Designing a nanobody against a response regulator transcription factor

The target is a response regulator transcription factor from Pseudomonadota, possibly a single domain of it: MCDPSLSPCLIGIVDDERAVRRGLSNLLKSAGYRTECFASGEALLESGPREGIAILILDIKLGGLDGFEVQRRLADSGTCMPVIFVSSYGDEAVRKRAMDAGAFAFRSKPIDVDALLDDIETILEARRSAG

The starting nanobody, numbered sequentially along its chain, is: QVQLVESGGGLVQPGGSLRLSCAASGFDLRYYIVNWYRQVPGQGLEWVTSISYDGYTTYADSVKGRFTVSRDNPKSTVSLQMNSLKPEDTGVYYCMAGLGFPGADEHWGQGTQVTVSS

Predicted structure:
Amino acid sequence: MCDPSLSPCLIGIVDDERAVRRGLSNLLKSAGYRTECFASGEALLESGPREGIAILILDIKLGGLDGFEVQRRLADSGTCMPVIFVSSYGDEAVRKRAMDAGAFAFRSKPIDVDALLDDIETILEARRSAG
Amino acid sequence: QVQLVESGGGLVQPGGSLRLSCAASGFDLRYYIVNWYRQVPGQGLEWVTSISYDGYTTYADSVKGRFTVSRDNPKSTVSLQMNSLKPEDTGVYYCMAGLGFPGADEHWGQGTQVTVSS
């Protein structure tokens, strides 16, 4: 659980497109968050310190393991963090699958920056108001 | 402390309607995904529907077209309108507020009984 009084929240970004990773990372840093970027689902799963990531932004279409499989493996390992899926595929079937899989939110590329920031702030507010 | 309370259950004849409500105590539902589950007699817990914090809804195939989930953020409530009820809809209905990852930050209600019989 992220504690803003100690340090900025760490947001994980998994996307195989360098421009997207850099753009999201810069955006989130300018909004006051820390970021950790992963070029693949495998890189995320191998990283080890997933307990430090408060929120995961996860691309569905990845070169290796896709985002749905990454999320499933995180769940199987007992890792507890909200997932915001992002996808170049904006069709309703993909969105429905993401939401059925338990995603907090689904965002189509090009990402609406305000909507993404709202997703993040809503997660953080829910955690504050419940505690 | 932190609690969800369901209401609106009851006995109804096949083809009838009921409206269930889910209200939070000690926290604000508007930040959560709210889910409805049901426990059907002789079966396990079955997911029924979800509504995201910004209003996106999903439904199990068995209820699609008959049930409608909605949220009223000013009232901090979520409602489940159940139309064209069938005997197989009989069960205990639970609401659950979560953040979309199983096991994390889940708050469950105690359930409300829905009985559909002639």

All structures and outcomes described here come from model predictions, and none has been measured.

What happens when the nanobody takes S52F and D105E together? In the starting design, the first parent, S52 in CDR2 grazes target M99, and D105 in CDR3 forms a salt bridge with target R127.

Result: The pair is predicted to be severely damaging, and the parent stays. The variant cannot be placed confidently on the target, so neither substitution can be singled out.

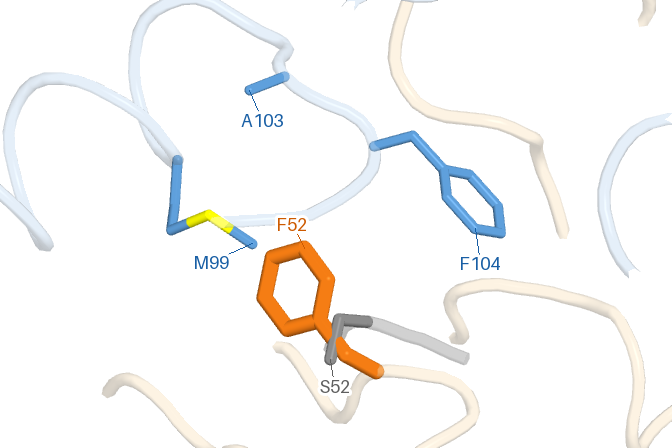
S52F is shown near target M99, A103 and F104, with the old side chain gray, the new one orange and target residues blue. The close-ups each come from a single predicted structure, whose polar contacts are dashed; a bond that most other predictions lack is treated as absent in the text.

How do Y31G and F101R affect the design? Y31 in CDR1 lies against target helix residues T122, E125 and A126, while F101 in CDR3 contacts target A75, C80 and M81.

Result: Predicted binding is essentially unchanged, and the parent is kept. G31 only brushes the target. R101 rests on target C80, M81 and P82, near the like charge of R127. Neither aromatic ring seems indispensable, although opposing effects could cancel.

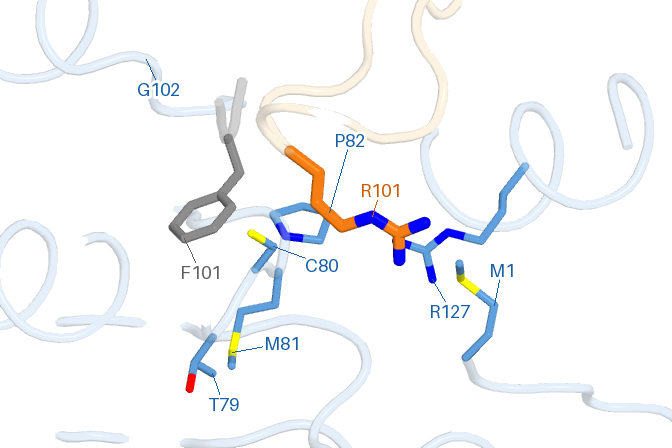
F101R is shown with target C80, M81, P82 and R127.

What does L99E do? This CDR3 leucine packs against target P82, F104, A126 and R127.

Result: A large loss is predicted, with no reliable binding arrangement. Despite the nearby arginine, the patch is mostly nonpolar, and burying a carboxylate there is probably costly.

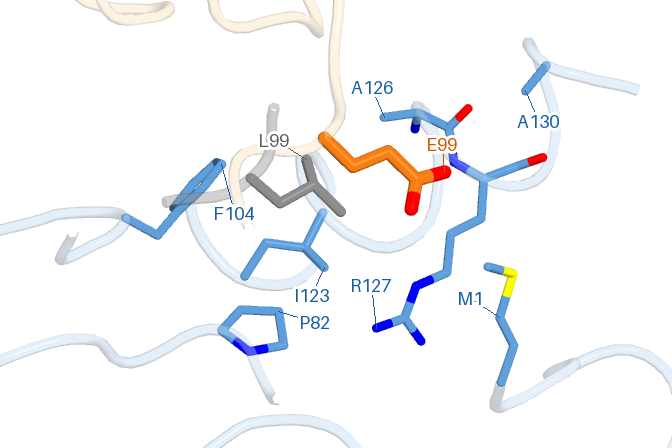
L99E is shown with target P82, F104, A126 and R127.

How does Y31A fare alongside L99Y? Both original side chains touch target A126, with Y31 also reaching T122 and L99 reaching F104.

Result: The variant is expected to be a much weaker binder, and its position is uncertain. Since glycine was tolerated at 31 in another pairing, crowding by Y99 is the likelier cause, though it is not isolated.

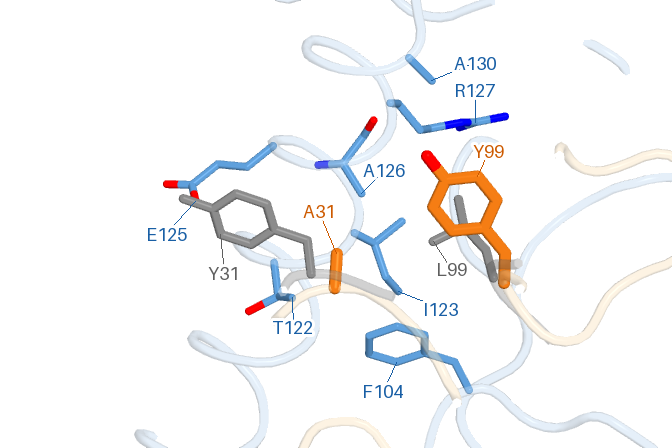
L99Y and Y31A are shown with target F104, T122, E125 and A126.

What follows from Y32W? In CDR1, Y32 lies on target A126 and hydrogen-bonds to its backbone.

Result: The substitution is predicted to be advantageous, and this variant becomes the parent. W32 gives up the hydrogen bond but spans target A126 and A130, and nanobody V2 now meets A130 too. The broader ring probably covers these small nonpolar residues better.

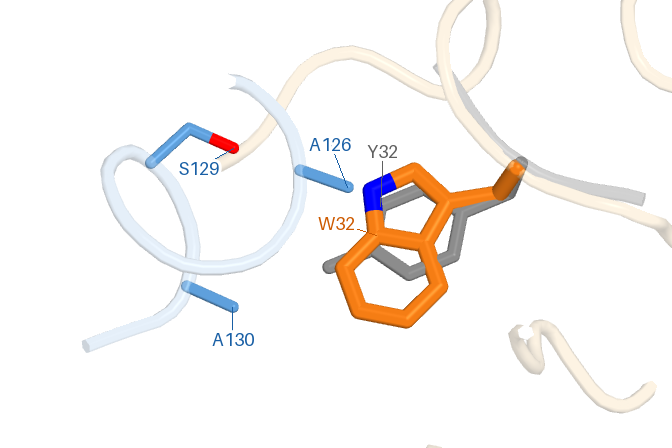
Y32W is shown with target A126, S129 and A130.

What is the effect of F27L with P102R? F27 in CDR1 only skims target S129, and P102 in CDR3 only skims target C80.

Result: Predicted binding is improved, and both substitutions pass into the new parent. L27 has no consistent target contact and R102 remains marginal, so the contacts do not explain the gain.

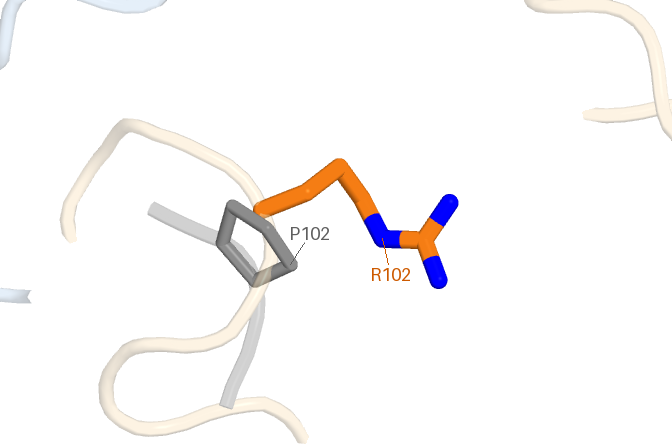
P102R is shown, with no target residue close enough to draw.

How does the design respond to G26V and I33L in CDR1? G26 lightly touches target S129 and A130, and I33 packs against target F104.

Result: The pair is predicted to be tolerated, without displacing the parent. V26 makes no lasting contact and L33 loosens from F104. Nanobody L27 gains target A130 while L99 loses target A126, so these shifts may offset one another.

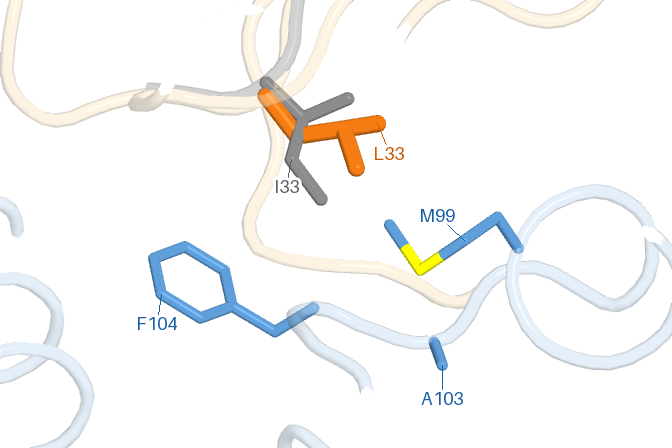
I33L is shown with target M99, A103 and F104.

What if I33L is paired with T58V? I33 rests on target F104, and T58 in CDR2 on target D100.

Result: This is a predicted loss. L33 again makes only glancing contact, and V58 shifts to target K96 and M99. The earlier tolerance of I33L casts suspicion on T58V, perhaps because a polar threonine better suits the neighboring aspartate.

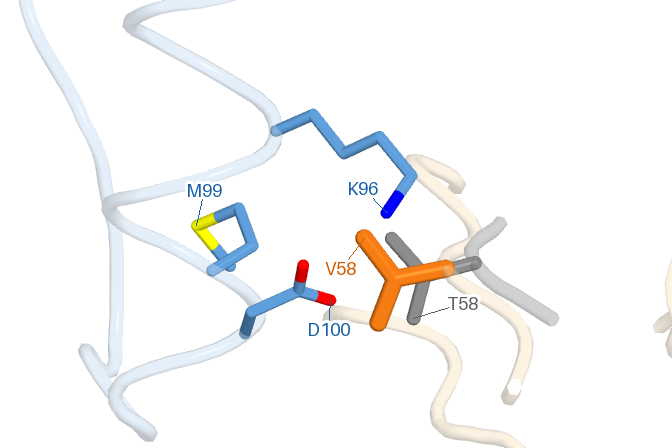
T58V is shown with target K96, M99 and D100.

What does G100D do in CDR3? The glycine makes only faint contact with target G102.

Result: Predicted binding is sharply reduced. The aspartate merely brushes target M81, P82 and G102, and a backbone hydrogen bond between nanobody F101 and target G102 disappears. The loop may need glycine's flexibility or small size.

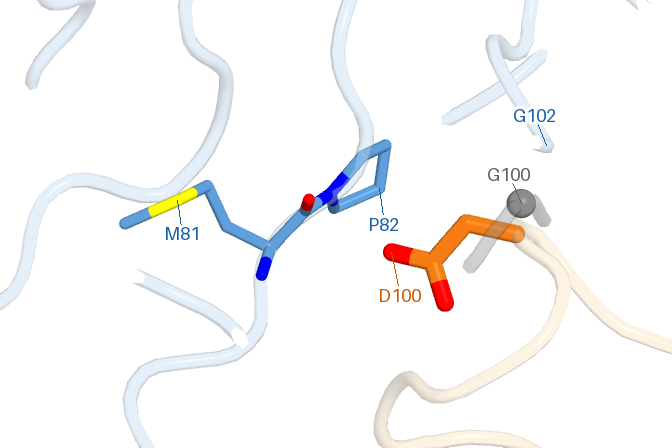
G100D is shown with target M81, P82 and G102.

How does Y56H compare with the parent? Y56 in CDR2 hydrogen-bonds to target E92 and lies along E92, R95 and M99 on a target helix.

Result: Histidine is predicted to be strongly damaging. It retains only target R95, and nanobody L99 loses contact with target R127. The smaller ring probably cannot both cover the helix and reach E92.

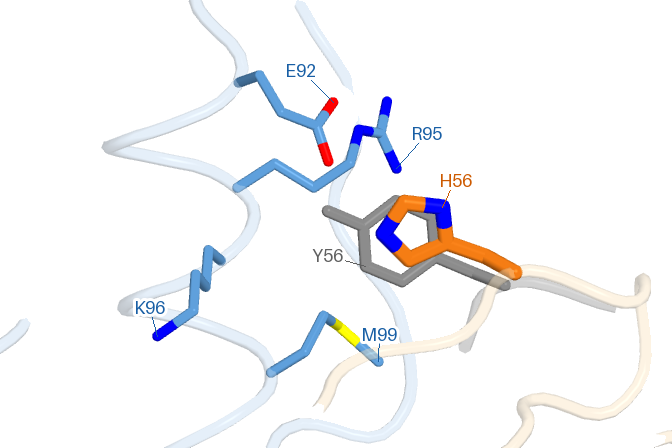
Y56H is shown with target E92, R95, K96 and M99.

And what of Y56L, which places an aliphatic side chain where tyrosine meets target E92, R95 and M99?

Result: A much weaker binder is expected. Leucine also keeps only target R95, and nanobody F101 leaves target V83. Hydrophobicity alone apparently cannot replace tyrosine's reach and hydroxyl.

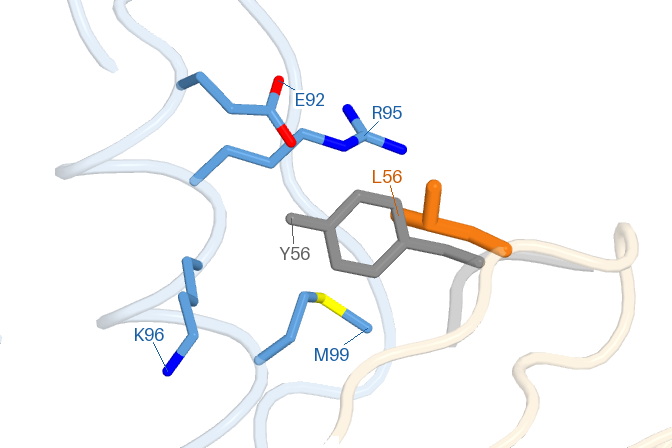
Y56L is shown with target E92, R95, K96 and M99.

What comes of Y53E with G103W? Y53 in CDR2 packs against target F104, D119 and T122 and hydrogen-bonds to D119, while G103 in CDR3 grazes target C80.

Result: The predicted loss is large. E53 keeps target F104 but brings its negative charge close to D119, and nanobody D54 loses its salt bridge with target R107. W103 and F101 both settle on target C80. Repulsion at 53 is a plausible cause, though the pairing prevents a firm assignment.

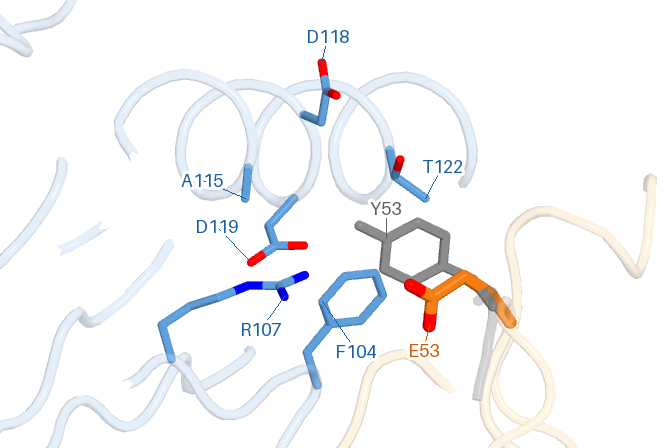
Y53E is shown with target F104, R107, D119 and T122.

How do D54K and L99Y behave together? D54 in CDR2 pairs with target R107, and L99 sits by target F104 and A126.

Result: Predicted binding is greatly reduced, and no dependable placement emerges. Lysine would face a like charge, and tyrosine may crowd the leucine's site. Either could be responsible.

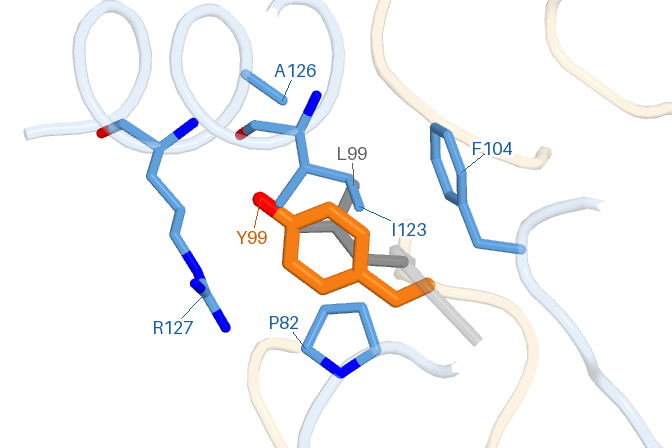
L99Y is shown with target P82, F104, A126 and R127, with the variant laid onto the earlier design's pose.

What do F101D and R102P do, the latter restoring the original proline? In the current parent, F101 contacts target Q71, V83 and G102, with a backbone hydrogen bond to G102. R102 just reaches target C80.

Result: This variant is expected to be a stronger binder and becomes the parent. D101 lies against target C80, M81 and P82 and forms a salt bridge with R127, while P102 stays peripheral. Elsewhere, nanobody G26 gains a backbone hydrogen bond to target G131, L27 meets target A130, and Y56 adds target K96. The charge pairing may help, but the proline could also contribute by shaping the loop.

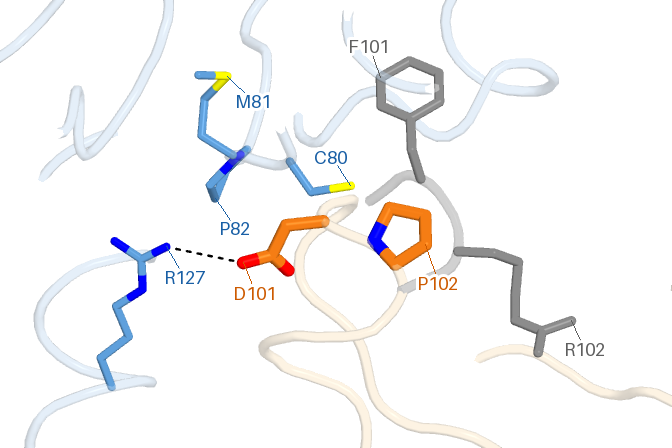
F101D and R102P are shown with target C80, M81, P82 and R127, with the old binder laid onto the new pose.

What is the effect of Y31I with G100T? Y31 covers target T122, E125 and A126, and G100 lightly touches target M81, P82 and G102.

Result: The combination is predicted to be highly damaging, leaving no trustworthy model of the complex. This fits a need for glycine at 100, but I31 may share the responsibility.

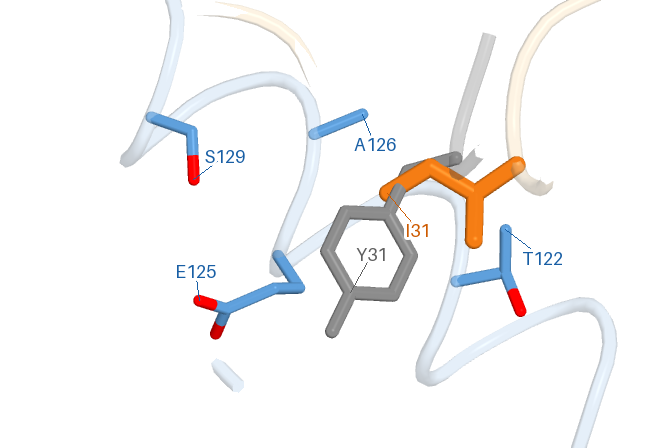
Y31I is shown with target T122, E125, A126 and S129.

What does Y53F change? It removes only the hydroxyl from the tyrosine that contacts target F104 and T122 and hydrogen-bonds to D119.

Result: Predicted binding is reduced. F53 keeps F104 and T122 but loses D119, suggesting that the hydrogen bond adds to what the ring provides.

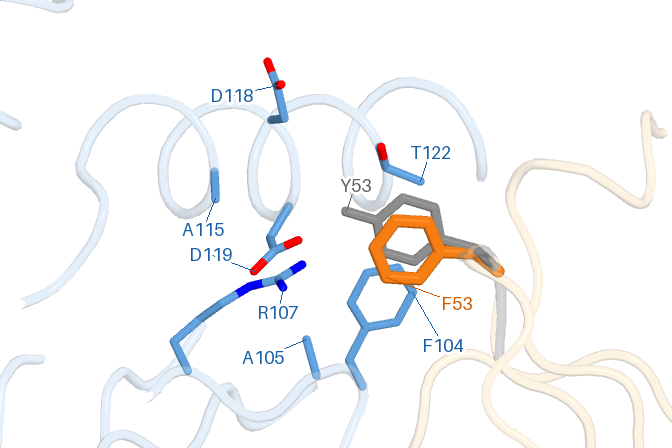
Y53F is shown with target F104, D119 and T122.

How does W32F fare with Y56W? W32 covers target A126 and A130, while Y56 hydrogen-bonds to target E92 and packs against R95, K96 and M99.

Result: A loss is predicted, and the parent stands. F32 no longer reaches A130, W56 loses the hydrogen bond and K96, and nanobody G26 loses its bond to target G131. Although nanobody L99 gains target P82, both substitutions give up contacts and either may be costly.

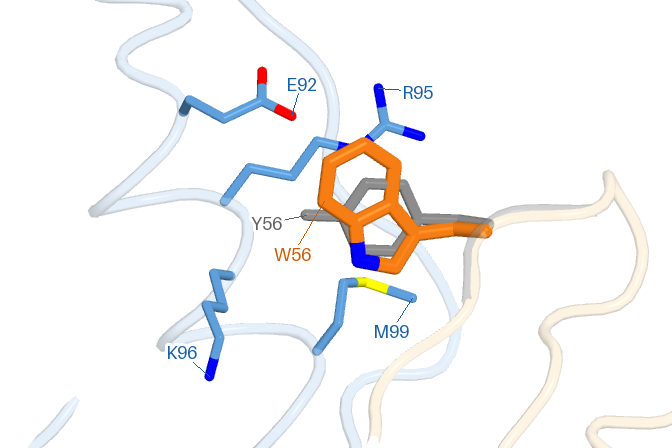
Y56W is shown with target E92, R95, K96 and M99.

The best design carries F27L, Y32W and F101D. It is predicted to bind far better than the starting nanobody, with a confidently modelled interface: QVQLVESGGGLVQPGGSLRLSCAASGLDLRYWIVNWYRQVPGQGLEWVTSISYDGYTTYADSVKGRFTVSRDNPKSTVSLQMNSLKPEDTGVYYCMAGLGDPGADEHWGQGTQVTVSS

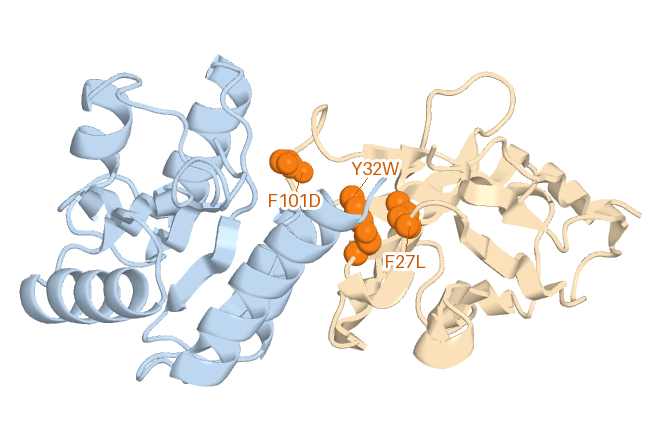
The final complex is shown with the target pale blue, the binder pale orange, and side chains that differ from the start as orange spheres.

The predictions favor a nonpolar center on this target, with nanobody L99 and I33 against target F104, and a broad W32 over target A126 and A130. They favor tyrosine at nanobody positions 53 and 56, where the rings pack and the hydroxyls reach target D119 and E92. Aspartates at 54, 101 and 105 complement target R107 and R127, though none was tested alone. Position 31 appears less demanding, and glycine is preferred at 100.

The predictions argue against a negative charge at 99, smaller side chains at 56, loss of the hydroxyl at 53 and added bulk at 100. With less certainty, because these substitutions came in pairs, they also disfavor tyrosine at 99 and like charges facing target D119 or R107.